The target is a lytic transglycosylase catalytic domain from Gammaproteobacteria, a member of an enzyme family that cleaves the glycan strands of bacterial peptidoglycan. The site chosen on it poses a mixed chemical problem. Much of the surface is aromatic rings and prolines, which reward close, greasy packing, but arginines, a glutamate and an asparagine are scattered among them, and a polar group buried without a partner is costly. A binder therefore has to supply flat hydrophobic contact and well-placed charge at the same time.

Everything below, structures and changes in binding alike, is computed rather than measured, and whether any of these designs really binds is unknown.

Target sequence: MAVFKSIGCNRFGVVIATLLCHGIPTSWAKDSIPANYRHIAAEHRLPADVLYSVAITESGQKLRSGKLRPWPWTLNVAGKALRYPTRLAAWRGLTEYLQQGVDLIDIGIMQVNWRYHREQLGSPWQALEPFHNTRTGARILKREHQKTGTWKTAIGHYHSPGSKPKQQERAQHYTQRVVKRMAQLRSE

Starting design, a 67-residue minibinder: MKLSKEKEEMSAEFAFYGDMKLSKELNDIIDDYFINGGKVTPKTLKKIKKLVKEYPELKEKLKILLS

Backbone model:
């Protein structure tokens, strides 16, 4: 609504009826959580800082600006992170691995595993779609929270579900990484 | 084909730009650009012009593809 106000109206006889409301511009909070992550978190009743911190931990890429941002065109195959310049390139890489019988692949912003979540992910093209991938990860996180009762445990189980000591150690290390990201977001 | 870091970051930025409809239109433009070897075809240019008419703030971002 920019039609509303005119500053400095110079009408004869009305010279001082300046309505300038103040109309203080909404300054964007200096924020580290982009709006789409906040929206998806709200849809699934998650804390937005949990969702975004998991996304950064899973697919974070340092940009030329120095900022760290989730990179949606990311695969992980056998512990090796593969970053692609476009969705099409990532899709070609993903389908090539799947044609070779490799299905233990983490995909996209939230690094959702194809073997275990294939039905939710749909096609390889859909699995890379940023809203769908992020929503899928959000649903997995929510399910882990419902099972475990705390976000710290849910975060660890997102990465390393299971009760064996080695699995728990990996889950604890992952939780520490994510919580560190969450603390960094709060101090900004 | 090798891409400039600027164009790679644009691809990732457009992945979550605006709402789902706008993001999909931007990604279609980006995918077309890369499929065509880093060139803007007449059909892709038409998509760019239509989108910029609706969203003038995208003009400067999409100009990167034209250089």
């Amino acid at each position: 609504m920019a039609v509303f106000k005119s500053i400095g109206c110079n009408r004869f006889g009305v010279v001082i009826a300046t309505l300038l409301c103040h109309g203080i511009p909404t300054s964007w909070a200096k924020d580290s959580i982009p709006a789409n992550y906040r929206h998806i978190a709200a849809e699934h009743r998650l804390p937005a800082d949990v969702l975004y911190s998991v996304a950064i931990t899973e697919s974070g890429q340092k940009l030329r600006s120095g900022k760290l941002r989730p990179w949606p065109w990311t695969l992980n195959v056998a512990g090796k992170a593969l970053r692609y310049p476009t969705r099409l390139a990532a899709w070609r890489g993903l389908t090539e691995y799947l044609q070779q019988g490799v299905d233990l692949i983490d995909i996209g912003i939230m690094q959702v595993n194809w073997r275990y979540h294939r039905e939710q992910l749909g096609s390889p093209w859909q699995a890379l779609e940023p809203f769908h991938n992020t929503r899928t990860g959000a649903r997995i996180l929510k399910r882990e929270h419902q099972k475990t009762g705390t976000w710290k445990t849910a975060i660890g189980h997102y990465h390393s579900p299971g009760s064996k000591p080695k699995q728990q150690e990996r889950a604890q290390h992952y939780t520490q990484r994510v919580v560190k990201r969450m603390a960094q977001l709060r101090s900004e | 084909m090798k891409l400039s870091k600027e164009k790679e970051e644009m691809s990732a930025e457009f992945a979550f730009y605006g709402d789902m409809k706008l993001s999909k239109e931007l990604n279609d433009i980006i995918d077309d650009y890369f499929i065509n070897g880093g060139k803007v075809t007449p059909k892709t240019l038409k998509k760019i012009k239509k989108l910029v008419k609706e969203y003038p703030e995208l003009k400067e971002k999409l100009k990167i593809l034209l250089s």

In the starting model, the binder's helix 1 runs over the target's L63, R64, W71 and P85. Binder E9 is the busiest residue there, with a salt bridge to R64, while S11 hydrogen-bonds to W73 and A15 packs against P72, W73 and P130. In the loop after helix 1, binder F16 sits among target N36, Y37, I40, I109, P130, F131 and T134, and the backbones of F16 and G18 both hydrogen-bond to N36. Helix 2 adds M20 on F131, F34 on T86 and I35 on L88.

## Candidate 1: S11N

The first substitution, S11N, swaps one small polar residue on helix 1 for a larger one. It is a far poorer predicted binder than the starting design, which remains the best design so far. S11 hydrogen-bonds to the target's W73; with N11 the model no longer settles on a trustworthy placement, so no replacement contact can be read. Asparagine can still hydrogen-bond, so its extra bulk beside a large ring is the likelier problem.

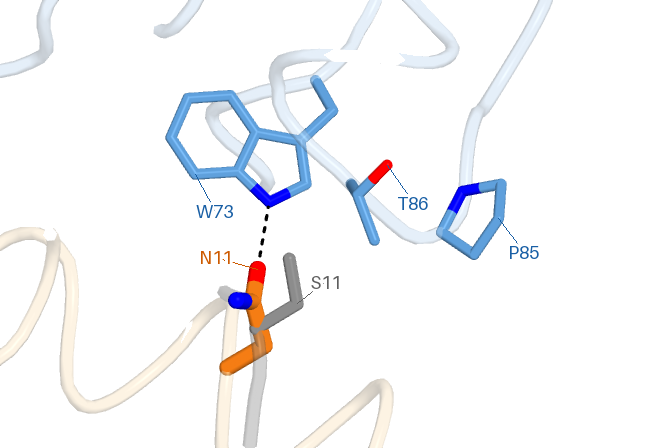
Close-up of S11N near target residues W73, P85 and T86, with the old side chain in gray, the new one in orange and the target in blue. Here and below, any dashes link polar atoms that lie close in one sampled model; the discussion ignores those that don't recur across predictions.

## Candidate 2: E9R + D31E

This candidate reverses the charge at position 9 on helix 1 and lengthens the acidic side chain at position 31 on helix 2. It is expected to reduce affinity by a large margin, so neither substitution is kept. E9 packs on target L63, R64 and W71, and its side chain bonds to R64 through both a salt bridge and the backbone. D31 only grazes R87 and W125. The new complex has no reliable pose. An arginine facing R64 would probably repel it, though the pair of changes leaves the share of each unresolved.

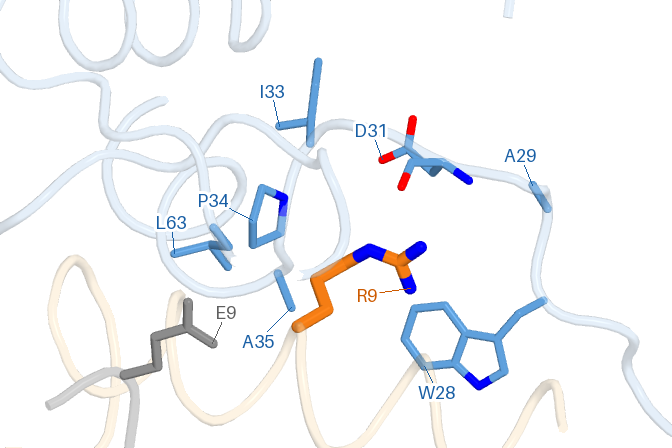
Close-up of E9R, with the variant laid onto the earlier design's pose, near target residues W28, A29, D31, I33, P34, A35 and L63.

## Candidate 3: E8K + G18W

Here a helix 1 glutamate becomes lysine, and the glycine in the loop after that helix becomes tryptophan. The result is a far poorer predicted binder, and the starting design stays in place. E8 packs on target W71 and P85, while G18 offers its backbone to N36. Neither contact can be traced in the new model, whose docking is uncertain. Putting the largest side chain where there was none may crowd the loop, but E8K could also contribute.

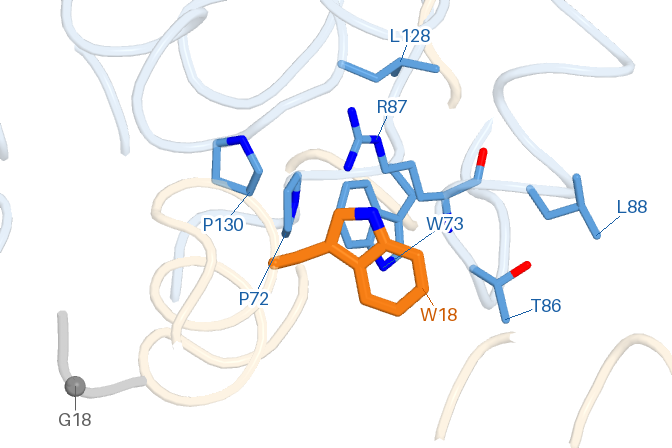
Close-up of G18W, with the variant laid onto the earlier design's pose, near target residues P72, W73, T86, R87, L88, L128 and P130.

## Candidate 4: D31V

D31V, on helix 2, replaces an acidic side chain with a hydrophobic one. Affinity is predicted to fall sharply, and the substitution is dropped. D31 makes only slight contact with the target's R87 and W125, and V31 leaves the model without a dependable interface. Because valine carries no charge, it cannot offer R87 the attraction that aspartate can, which may matter more than the light contact suggests.

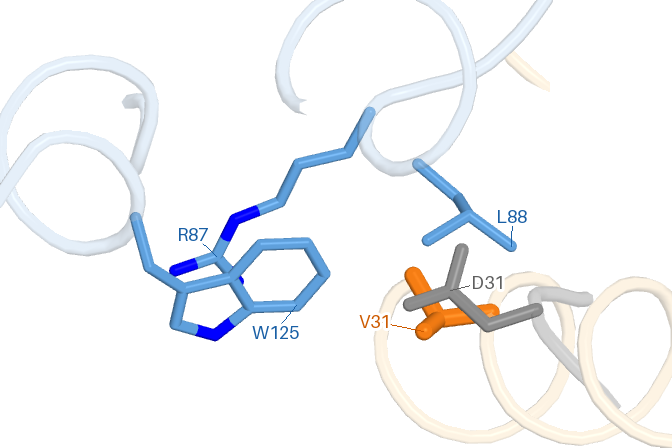
Close-up of D31V near target residues R87, L88 and W125.

## Candidate 5: E54K + K63I

Both substitutions lie well away from the target, E54K on helix 3 and K63I on helix 4. Together they make a far better predicted binder than the starting design, and both are carried forward in a new best design so far. Neither position has a steady target contact before or after the change. The contacts therefore do not explain the gain, and nothing here separates the effect of one substitution from the other.

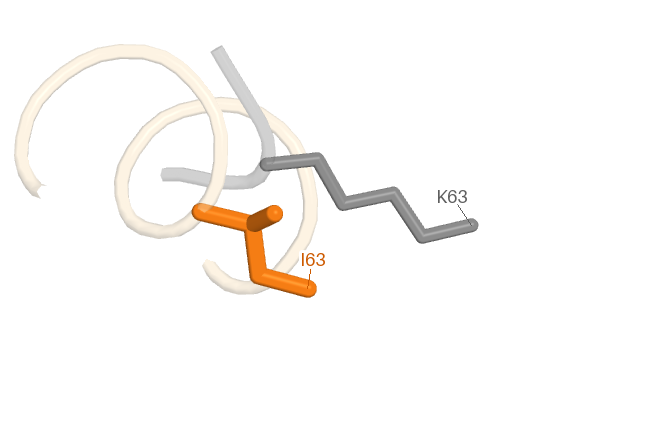
Close-up of K63I, where no target residue is close enough to be drawn.

## Candidate 6: N27Q

N27Q, on helix 2, keeps the same amide group and lengthens the side chain by one carbon. It is a better predicted binder than the best design so far and takes its place, now carrying E54K, K63I and N27Q. N27 has no steady partner on the target, whereas Q27 packs against E129 and hydrogen-bonds to it. The extra length probably lets the amide reach. The gain comes despite two small losses elsewhere, A15 against P72 and F16 against T134.

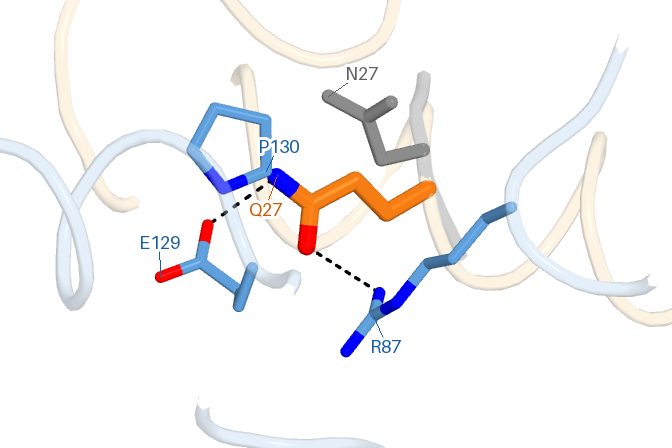
Close-up of N27Q near target residues R87, E129 and P130.

## Candidate 7: F16S + D19A

Two loop residues change together, F16 to a small polar serine and D19 to alanine. This is a far poorer predicted binder than the best design so far, and neither change is retained. F16 packs on target N36, Y37, I40, I109, P130 and F131, and its backbone hydrogen-bonds to N36. In the new model the binder adopts a different pose, and S16 has no steady contact at all; D19 had none to lose. Serine is too small and polar to replace the phenyl ring, a plausible cause, although D19A is not ruled out.

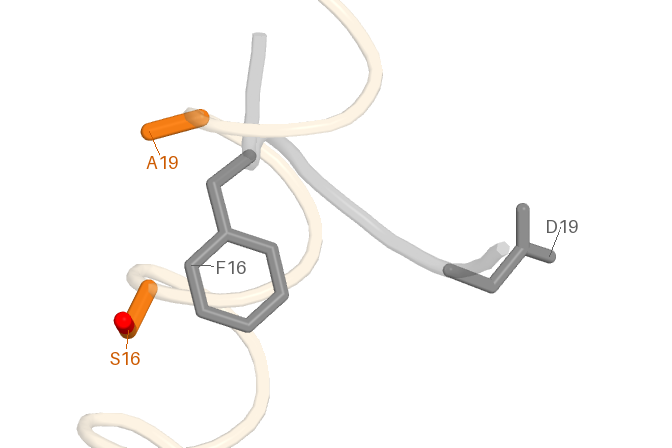
Close-up of F16S and D19A, with the old binder laid onto the new pose, where no target residue is close enough to be drawn.

## Candidate 8: L3D + E6P

Near the start of the binder, L3D puts a charge in place of a greasy side chain, and E6P places a proline in helix 1. Affinity is expected to drop heavily, and the best design so far is unchanged. The contacts at stake are minor, L3 brushing T86 and E6 brushing R64, and the candidate yields no interface that can be read with confidence. Proline is a poor fit within most helices, which may be part of the answer, but the two effects cannot be told apart.

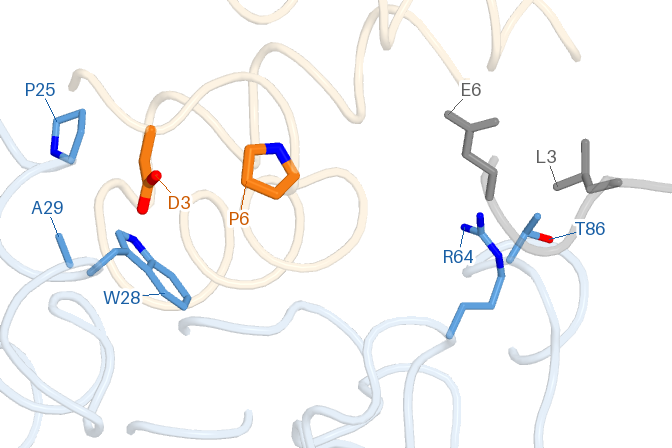
Close-up of E6P and L3D, with the variant laid onto the earlier design's pose, near target residues P25, W28, A29, R64 and T86.

## Candidate 9: E6G + F34Y

This pair removes the side chain at position 6 on helix 1 and adds a hydroxyl to the ring at position 34 on helix 2. It is a far poorer predicted binder, so both positions revert. E6 lies at the edge of R64, and F34 packs on T86; afterwards the docking is too uncertain to say what either new residue touches. Tyrosine keeps the aromatic ring, while glycine discards both charge and side chain. That makes E6G a reasonable suspect, but no more than that.

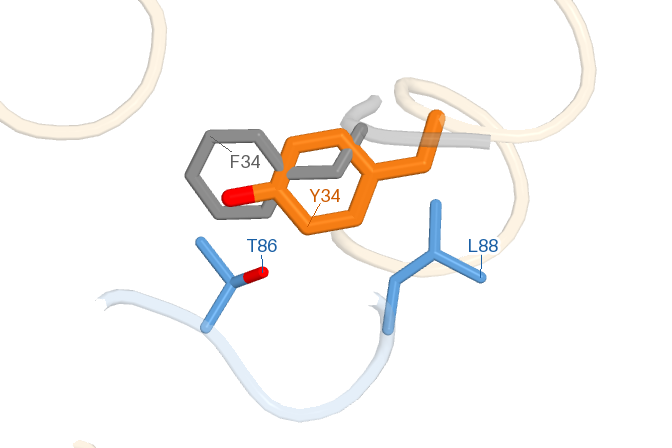
Close-up of F34Y, with the variant laid onto the earlier design's pose, near target residues T86 and L88.

## Candidate 10: E9A

E9A trims the helix 1 glutamate back to a methyl group, with nothing else altered. The model predicts a large loss of affinity, and E9 is retained. That glutamate packs on the target's L63, R64 and W71, forms a salt bridge with R64 and also hydrogen-bonds to its backbone. With A9 there is no well-defined complex. Alanine can supply neither the negative charge nor the hydrogen bond, which is the likely reason.

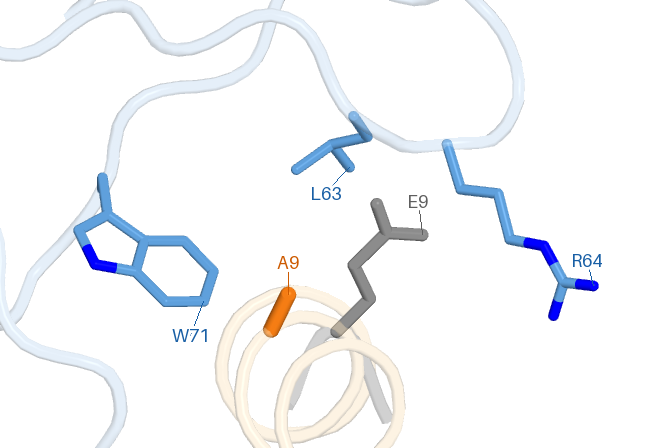
Close-up of E9A near target residues L63, R64 and W71.

## Candidate 11: E6Q

E6Q alters helix 1 very little in shape, but it removes a negative charge. Even so, it is a far poorer predicted binder than the best design so far, and it is not adopted. E6 has only a marginal contact with R64, and the Q6 model has no firm placement on the target. As the two side chains are nearly the same size, loss of charge near an arginine is the natural suspect, though so slight a contact hardly accounts for so large an effect.

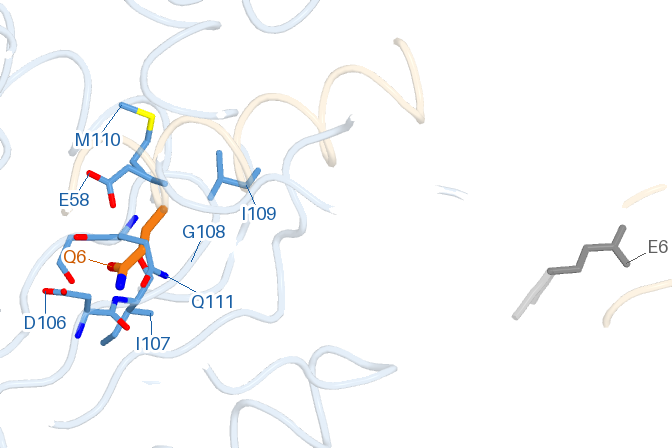
Close-up of E6Q, with the variant laid onto the earlier design's pose, near target residues E58, D106, I107, G108, I109, M110, Q111 and V112.

## Candidate 12: E6N + D31S

Two acidic residues become neutral here, E6 on helix 1 and D31 on helix 2. Predicted affinity is much reduced, and both acids stay in the best design so far. In that design D31 forms a salt bridge with the target's R87 and packs on W125, while E6 still just touches R64. No trustworthy pose emerges for the candidate. Removing two negative charges that face arginines probably hurts, but the damage cannot be divided between them.

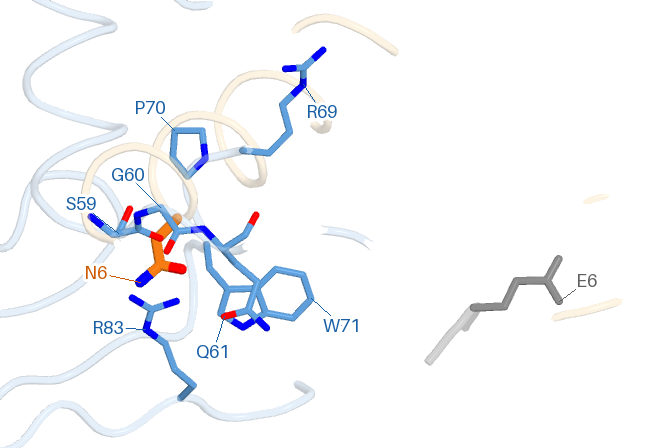
Close-up of E6N, with the variant laid onto the earlier design's pose, near target residues S59, G60, Q61, R69, P70, W71 and R83.

## Candidate 13: F16L

F16L keeps the loop residue hydrophobic but gives up its aromatic ring. It is a far poorer predicted binder, and F16 remains. The phenylalanine reaches N36, Y37, I40, I109, P130 and F131 on the target; with leucine the model cannot place the binder securely. Greasiness alone does not seem to be enough, and the flat ring itself may be what suits this group of residues.

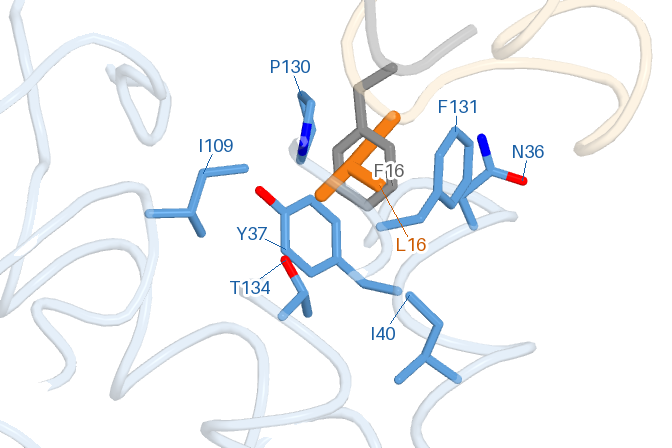
Close-up of F16L near target residues N36, Y37, I40, I109, P130, F131 and T134.

## Candidate 14: D19S

D19S exchanges a charged loop residue for a small neutral one. It is expected to reduce affinity greatly, leaving the best design so far as it was. D19 has no steady contact with the target, and the S19 model gives no clear interface to compare. The contacts do not explain this result.

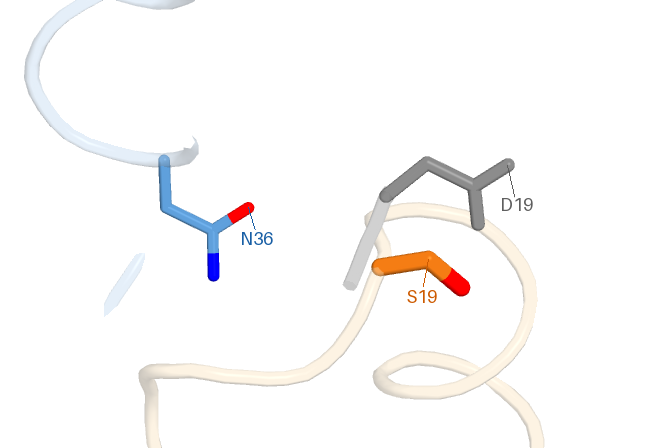
Close-up of D19S near target residue N36.

## Candidate 15: E8N + F16M

This candidate shortens and neutralizes E8 on helix 1 and replaces the F16 ring with methionine's flexible chain. It is a far poorer predicted binder, and neither substitution is accepted. E8 packs on target W71 and P85, and F16 fills its place between N36, Y37, I40, I109, P130 and F131. The new complex is not predicted with any certainty. Losing the aromatic ring may well contribute, but E8N is an equally open possibility.

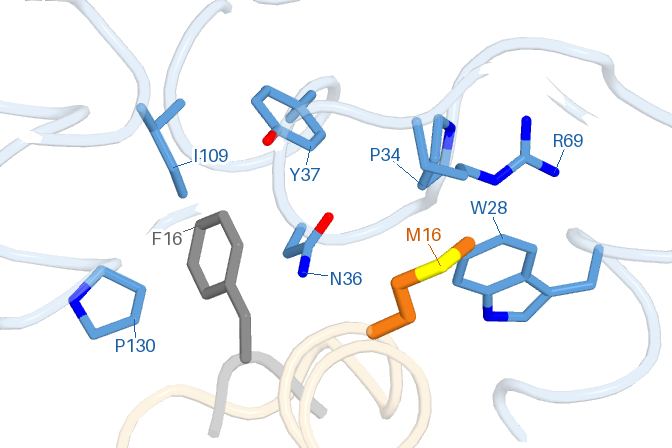
Close-up of F16M, with the variant laid onto the earlier design's pose, near target residues W28, P34, N36, Y37, R69, I109 and P130.

## Candidate 16: F16V

F16V puts a short, branched hydrophobic side chain in the loop. Predicted affinity again falls far below that of the best design so far, which keeps its phenylalanine. The contacts at risk are the same six target residues, N36, Y37, I40, I109, P130 and F131, and V16 gives no convincing pose in which to look for them. Valine is both smaller than phenylalanine and not aromatic, so it probably fills the space less well.

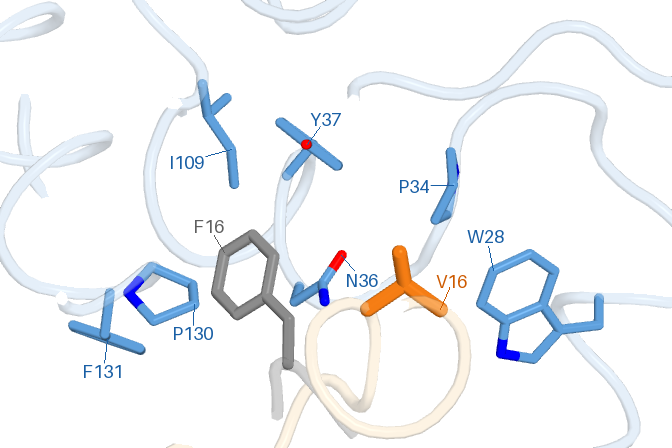
Close-up of F16V, with the variant laid onto the earlier design's pose, near target residues W28, P34, N36, Y37, I109, P130 and F131.

## Candidate 17: K5H

K5H replaces a long, flexible basic side chain on helix 1 with a shorter ring. It is a far poorer predicted binder, and K5 is kept. The lysine packs along the target's R64, and the histidine model shows no settled interface. The loss of length may be to blame, but a single contact between two basic residues is thin evidence for so large a change.

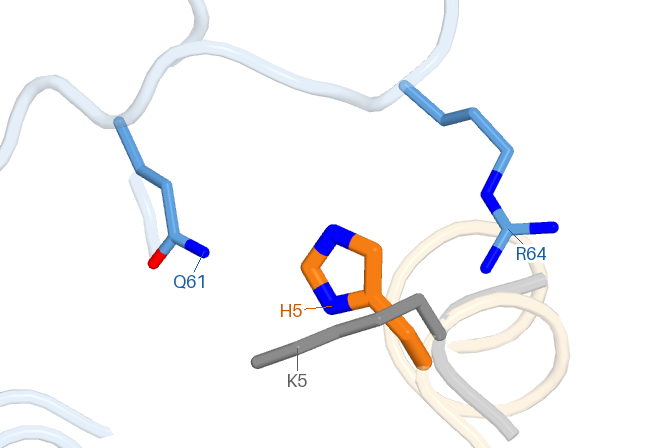
Close-up of K5H near target residues Q61 and R64.

## The final design and what this target wants

The overall best is the starting design with E54K, K63I and N27Q, and it is a far better predicted binder than the start.

Final design: MKLSKEKEEMSAEFAFYGDMKLSKELQDIIDDYFINGGKVTPKTLKKIKKLVKKYPELKEKLIILLS

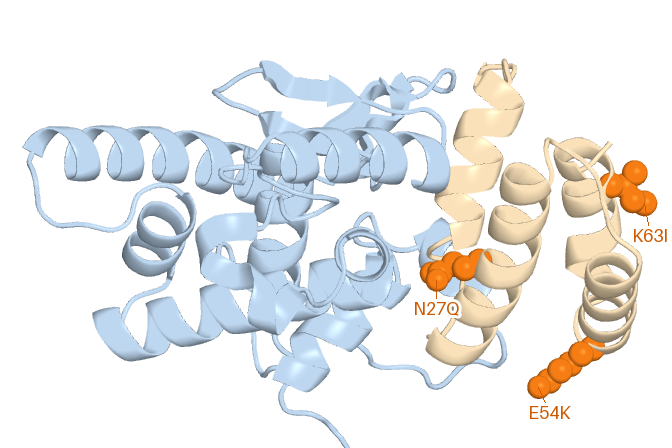
The whole final complex, with the target in pale blue, the binder in pale orange and the side chains that differ from the start as orange spheres.

The predictions favor an aromatic residue at position 16, set among target N36, Y37, I40, I109, P130 and F131. Leucine and valine each fail there alone, and serine and methionine fail in company with other changes. They also favor a glutamate at position 9, answering R64 with charge and a hydrogen bond; alanine alone is enough to lose the predicted interface.

Acidic residues also look preferable at positions 6 and 31, near R64 and R87. E6Q and D31V point that way on their own, though the contact at E6 is too slight to explain its effect. Whether glutamate could stand in for aspartate at 31 is unsettled, because it was tried only alongside E9R. At position 27, glutamine is favored for its reach to E129.

Around W71, W73 and P85, the predictions favor leaving helix 1 as it is, with small residues at 11, 12 and 15 and glutamate at 8, although E8 was never tested alone. K5 and D19 also seem worth keeping, for reasons the contacts leave largely open. What to avoid, on this evidence, is neutralizing or reversing the acids that face arginines, giving up the ring at 16, and adding bulk at 11. The large predicted gain from E54K and K63I, far from the target, is a reminder that contacts alone do not account for everything the model rewards.